# Reshaping a minibinder against an Algoriphagus receiver domain

Let's begin with the surface the binder covers: a patch of helices and loops where exposed hydrophobic side chains lie among acidic and polar ones. It belongs to a response regulator receiver domain-containing protein from Algoriphagus.

Target sequence: MLEVTCFLIDDDLDDRESFEIGLKKVPIPIKYSSAQNGLEALDFLSSLNDKPQFIFLDLNMPILSGKECLPQIRQLAGYEKVPVIIYSTSSYKADIEDCQRLGATHFFTKAHSIKTLTETLTQLLSGEKLPFVLNSTNQ

Starting minibinder, 68 residues: GYNYFPVLVGNILYAYGRDEDSPEPVYITIDLSGIDPEVLEKARRDRAFLKELADSLGVEELLKRARQ

Modelled complex:
Amino acid sequence: MLEVTCFLIDDDLDDRESFEIGLKKVPIPIKYSSAQNGLEALDFLSSLNDKPQFIFLDLNMPILSGKECLPQIRQLAGYEKVPVIIYSTSSYKADIEDCQRLGATHFFTKAHSIKTLTETLTQLLSGEKLPFVLNSTNQ
Amino acid sequence: GYNYFPVLVGNILYAYGRDEDSPEPVYITIDLSGIDPEVLEKARRDRAFLKELADSLGVEELLKRARQ
């Protein structure tokens, strides 16, 4: 069975747990792993033979922020085209524009409910063509 | 050996070290403001060069000492 491999970079335990709960409800076979900070994430990603198919990256993290981490991911061999989805509480226009310029594939403002999270992840992971900004509640 | 991953943001070198035999990861920061600006600019663009620079600065030894 072909699994979709997903990797989350987020320092907040509650956010990682909520993401995993929502992800497990997606009706697609998924292999999930996570890192608690940007340095741990980069070390892990650089060592992988089989790259994750989707990377989810929080912006507000200690040590390396998501905006600092994203260019580093793009410099890793084999990660030039791997989808990187910013997964953040921010909906600030400047953050969205910065992340698009830095090479993010999508910008996903963290959902208020597991249902919304699962619906958005299902669309994304099934290969639907989606706009850059996901879960836009203020547009 | 003891592998580590260097990251240069601005003038600050971050280095993350994990040993399969150790339960806790270790990381350090080194302020490189005293290094030639042209060298730092190259290190920001060239990861192989950054690794060579970090090696020459003794980062692996610093990480091992920080683990103790």

Nothing here is measured in a lab; both structures and outcomes are computed predictions.

At the outset, the binder lays its strands across the target's Leu39, Ile63 and Leu64, with the acidic Glu40, Asp43 and Glu68 alongside. Each mutant is made from the best design so far, the baseline, and compared with it.

## N3R/P6F/A66I

The short version for N3R/P6F/A66I: better predicted binding. On the binder's first strand, Asn3 has no steady contact, whereas Arg3 forms a salt bridge with the target's Asp43. Positions 6 and 66 make no lasting contact before or after. The charge pair is a plausible explanation, though the replacements are not separated. All three enter the baseline.

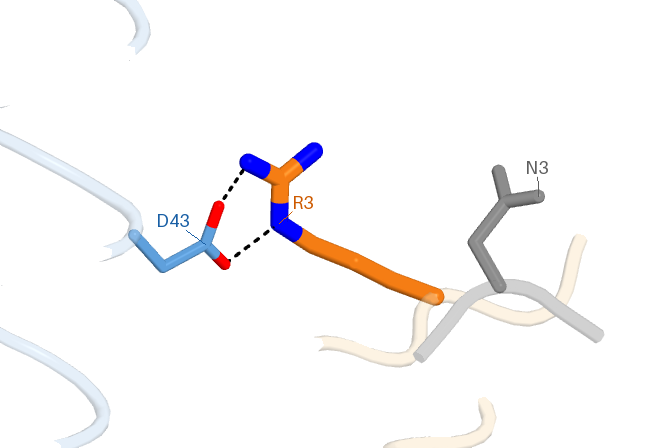
N3R beside target Asp43, with the old binder laid onto the new pose; old side chains are gray, new ones orange and target residues blue. Here and below, any dashes link polar atoms that lie close in one sampled model; the text follows the consensus of the predictions, so the two can differ.

## V7A/Y14K

With V7A/Y14K, the binder is predicted to hold the target more firmly. Shrinking Val7 to alanine trades contact with the target's Leu39 and Gln72 for Leu64. On the second strand, Tyr14 gives up hydrophobic packing and a hydrogen bond to target Glu68; Lys14 instead salt-bridges that glutamate and hydrogen-bonds to the backbone of target Ile63. The binder's Leu8 backbone also gains a hydrogen bond to Gln72. We keep both replacements.

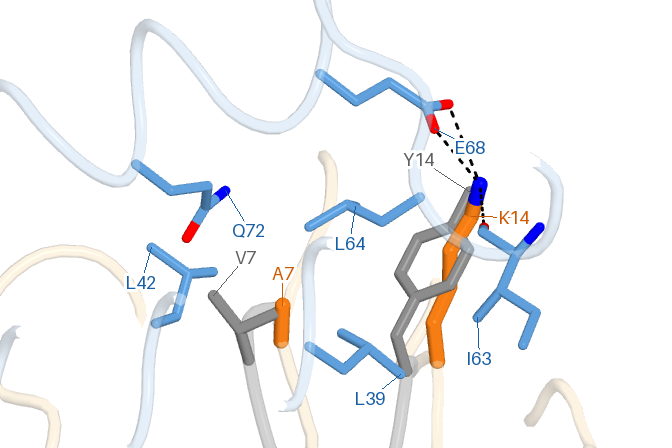
Y14K and V7A with target Leu39, Ile63, Leu64, Glu68 and Gln72.

## Y16A/E38A

The predicted effect of Y16A/E38A on target engagement is a sharp reduction, with no reliable pose. In the baseline, Tyr16 hydrogen-bonds to the target's Glu40 and lies against it and Ile63, while Glu38, in the binder's first helix, has no steady contact. This pair alone cannot tell us which replacement matters. The baseline stands.

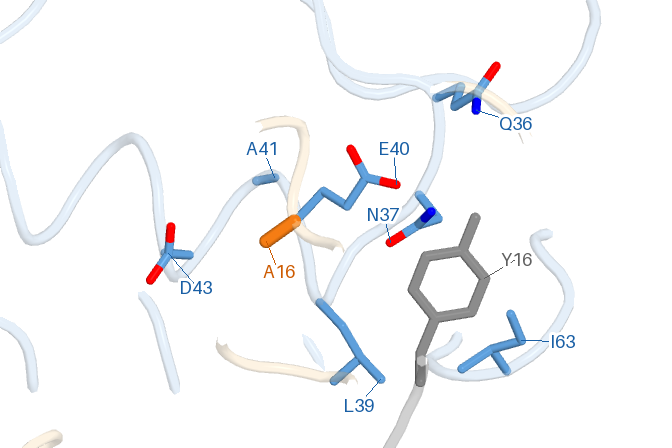
Y16A laid onto the earlier pose, near target Leu39, Glu40 and Ile63.

## L8F/Y27V/R47S

The bottom line on L8F/Y27V/R47S is much poorer predicted binding, and no convincing placement. All three touch the interface: Leu8 bonds through its backbone to the target's Gln72, Tyr27 rests on Ile63, and Arg47 on Leu42. Shortening the last two may remove useful packing, but the effects are entangled. We keep none.

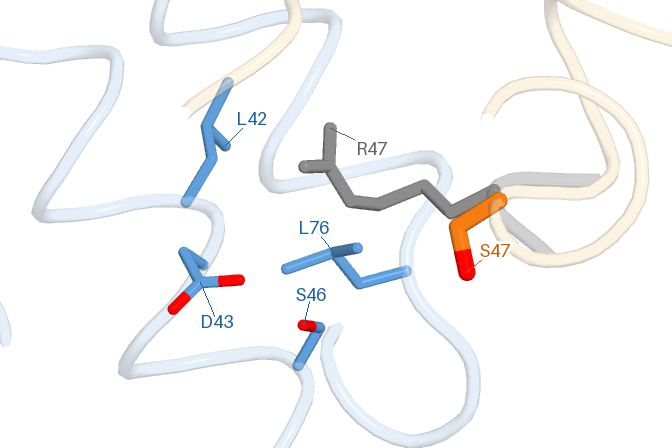
R47S laid onto the earlier pose, near target Leu42, Asp43, Ser46 and Leu76.

## F5N/Y27I

Where F5N/Y27I is made, predicted affinity falls steeply, and the pose becomes uncertain. The binder's Phe5 ring spans the target's Leu39, Glu40 and Asp43, a surface that a small, polar asparagine probably cannot cover. The third strand loses its Tyr27 ring at the same time, so either could be responsible. Both aromatics stay.

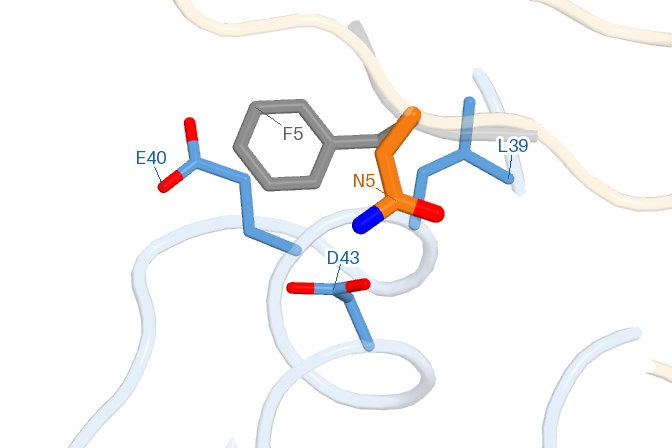
F5N laid onto the earlier pose, with target Leu39, Glu40 and Asp43.

## Y16A/K51R

In short, Y16A/K51R is predicted to bind better. Ala16 gives up the tyrosine's contacts and only grazes the target's Leu39. In the binder's second helix, Arg51 makes a salt bridge to target Asp43 that lysine did not. Elsewhere, binder Lys14 settles against Ile63, Tyr27 reaches Pro62, and the Pro23 backbone bonds to Gln36.

So Tyr16 is dispensable here. Perhaps E38A caused the earlier setback, or perhaps Arg51 compensates. This becomes the baseline.

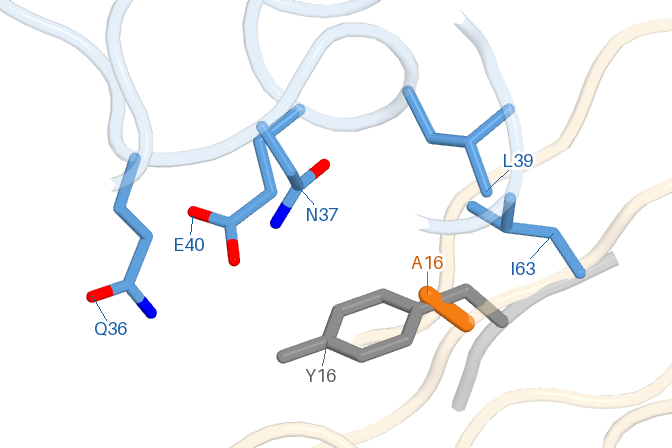
Y16A with target Gln36, Leu39, Glu40 and Ile63.

## K14M/A16Y

With K14M/A16Y, the modelled binder holds the target far less firmly. Met14 touches the target's Leu64 but has no charged amine to pair with Glu68 or bond to the Ile63 backbone. Tyr16 recovers its old contacts, while the binder loses those with Gln36 and Pro62. Losing lysine's polar bonds may well contribute. We move on without either.

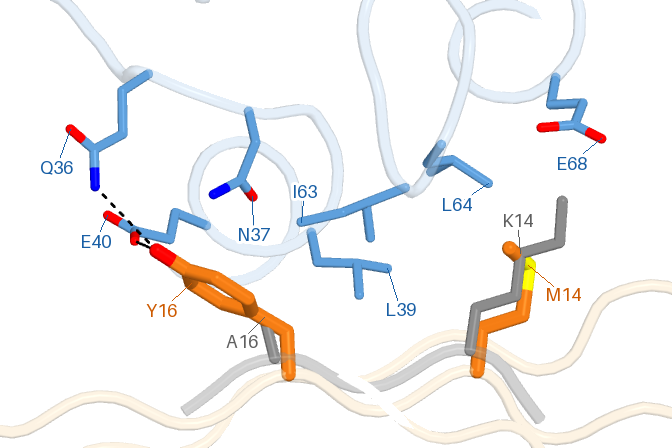
K14M and A16Y with target Glu40, Ile63, Leu64 and Glu68.

## A16F/T29W

For A16F/T29W, computed target engagement is greatly reduced. Phe16 lies on the target's Leu39 and Glu40, and Trp29 contacts Ile63, as threonine did. Yet the binder's Lys14 packing on Ile63 disappears, along with the Gln36 and Pro62 contacts. Two bulky rings may alter how the sheet sits. The baseline is unchanged.

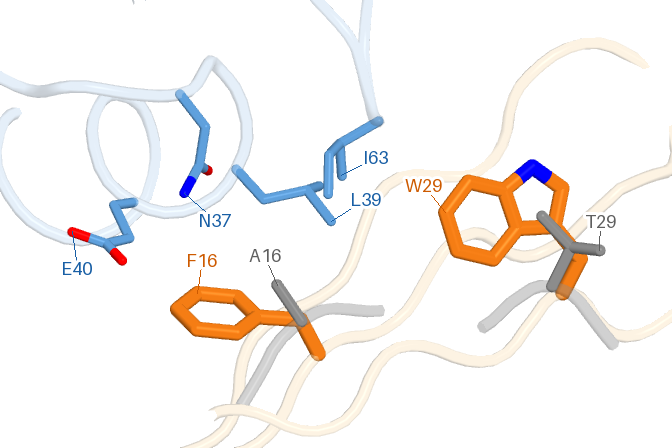
A16F and T29W with target Asn37, Leu39, Glu40 and Ile63.

## L8V/A16L/R18P

The bottom line on L8V/A16L/R18P: predicted binding is about the same. Val8 preserves the hydrogen bond to the target's Gln72, as a backbone interaction allows. Leu16 reaches target Ile63, while Pro18 forfeits arginine's salt bridge to Glu40. The Gln36 and Pro62 contacts go again, so their loss is not always costly. Gains and losses may cancel, and we retain the baseline.

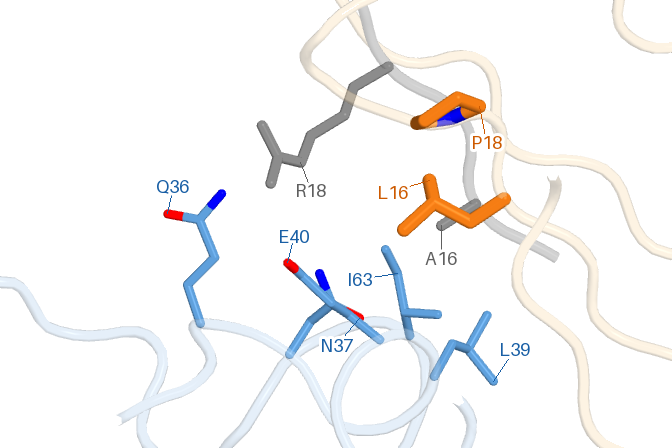
A16L and R18P with target Gln36, Leu39, Glu40 and Ile63.

## E20P

Where E20P is made, expected affinity drops sharply, leaving no dependable pose. Glu20 sits in a binder loop without steady target contact, so contacts don't explain this. Proline restricts the backbone and might distort the loop. Glutamate stays.

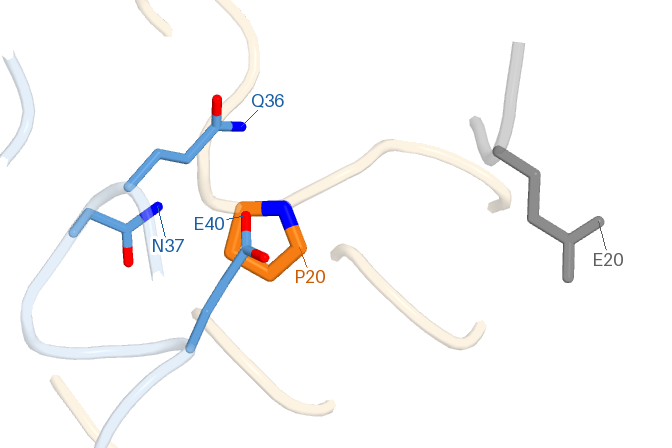
E20P laid onto the earlier pose, near target Gln36, Asn37 and Glu40.

## Y27I/R51K

The short version for Y27I/R51K: much worse predicted binding. Ile27 still meets the target's Ile63 but misses Pro62, and Lys51 loses the salt bridge to Asp43. Arginine's longer reach and tyrosine's broad ring may both matter. A new hydrogen bond from binder Arg47 to target Ser46 does not rescue the mutant, and we set it aside.

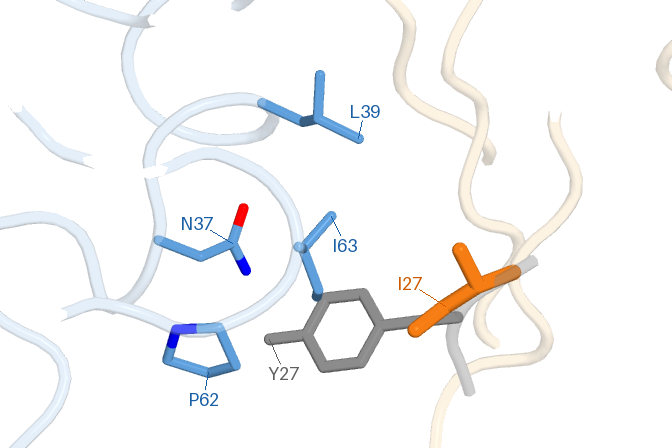
Y27I with target Asn37, Leu39, Pro62 and Ile63.

## R18N/P25L/Y27M

With R18N/P25L/Y27M, the predicted hold is far weaker, and no clear pose emerges. The binder loses the charge that pairs with target Glu40, a loop proline that brushes Gln36 and Asn37, and the ring over Pro62 and Ile63. Tyr27 is again among the losses, though the blame cannot be divided. Nothing carries forward.

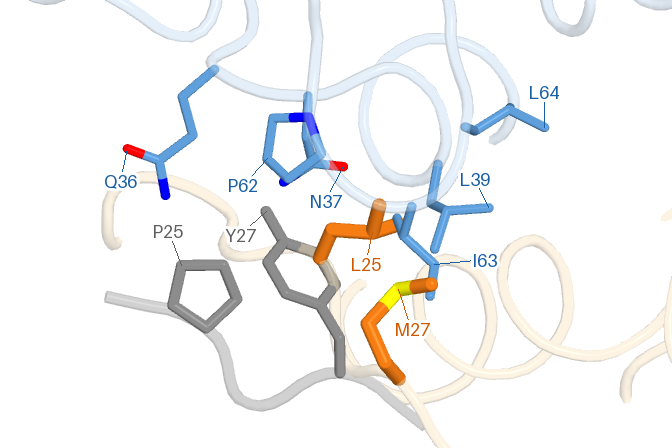
Y27M and P25L laid onto the earlier pose, near target Gln36, Asn37, Pro62 and Ile63.

## R18K

The modelled effect of R18K on target engagement is a reduction. Lysine keeps the salt bridge to the target's Glu40, but binder Tyr27 comes off Pro62 and Thr29 off Ile63. Equal charge evidently need not mean equal fit. Since the mutant containing Pro18 held level without any bridge, the explanation remains uncertain. We keep arginine.

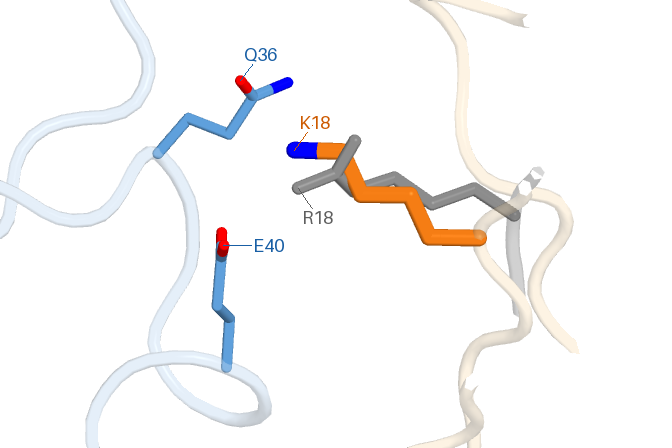
R18K with target Gln36 and Glu40.

## R67A

The bottom line on R67A is improved predicted binding. Neither side chain, near the end of the binder's last helix, steadily touches the target, and binder Thr29 actually loosens from target Ile63. Contacts offer no explanation, although alanine does suit helices. Ala67 joins the baseline.

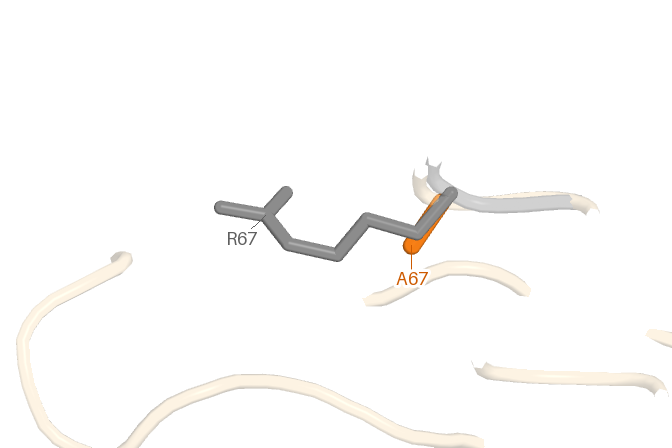
R67A, with no target residue close enough to draw.

## T29V

Where T29V is made, predicted affinity slips. Thr29, on the binder's third strand, only skims the target's Ile63, and valine makes no steady contact. The two are similar in size, so the hydroxyl may matter, though no hydrogen bond to the target is seen. Threonine remains.

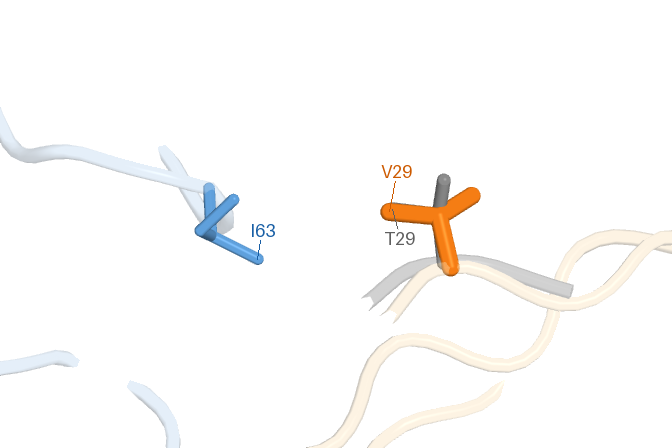
T29V with target Ile63.

## E20P/T29V

In short, E20P/T29V is expected to bind much worse. The pose shifts: the binder's Val29 now brushes the target's Gln72 rather than Ile63, and Pro20 has no steady contact. Each replacement is predicted to be unfavorable alone, and combining them repairs nothing. We keep the baseline.

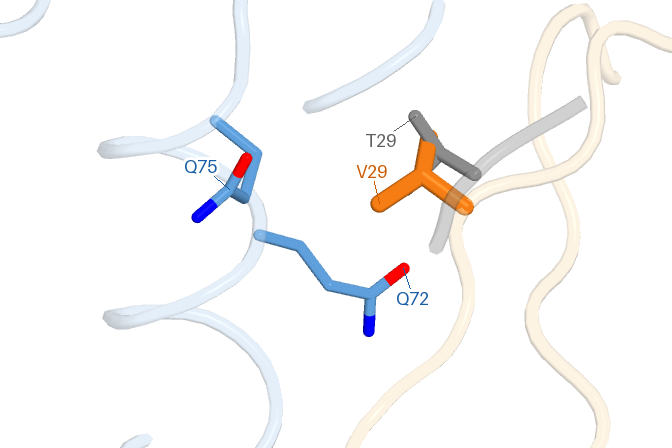
T29V near target Gln72 and Gln75, with the old binder laid onto the new pose.

## What this target asks of a binder

The best design carries N3R/P6F/V7A/Y14K/Y16A/K51R/A66I/R67A. It has a confidently modelled interface and is predicted to bind far better than the start.

Final sequence: GYRYFFALVGNILKAAGRDEDSPEPVYITIDLSGIDPEVLEKARRDRAFLRELADSLGVEELLKRIAQ

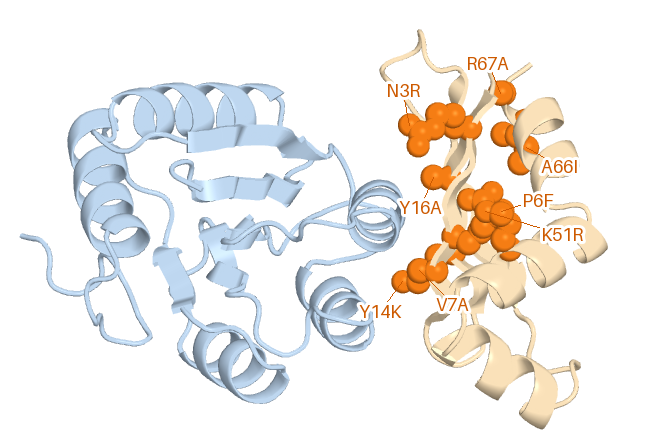
The final complex, target pale blue and binder pale orange, with side chains that differ from the start as orange spheres.

The predictions favor positive charges facing the target's acids: binder Arg3 and Arg51 at Asp43, Lys14 at Glu68, and Arg18, in preference to lysine, at Glu40.

They also favor keeping two binder rings, Phe5 over the target's Leu39 and Tyr27 across Asn37, Pro62 and Ile63, although neither is ever replaced alone. Small alanines suffice at binder positions 7 and 16, against Leu64 and Leu39. Binder Arg47 rests on Leu42, and the backbones of Leu8 and Pro23 bond to Gln72 and Gln36.

By these predictions, the clearest things to avoid in the binder are proline at 20, valine at 29 and lysine at 18. Combinations that remove Tyr27, neutralize Lys14, or put large rings at both 16 and 29 are also predicted to bind much less well.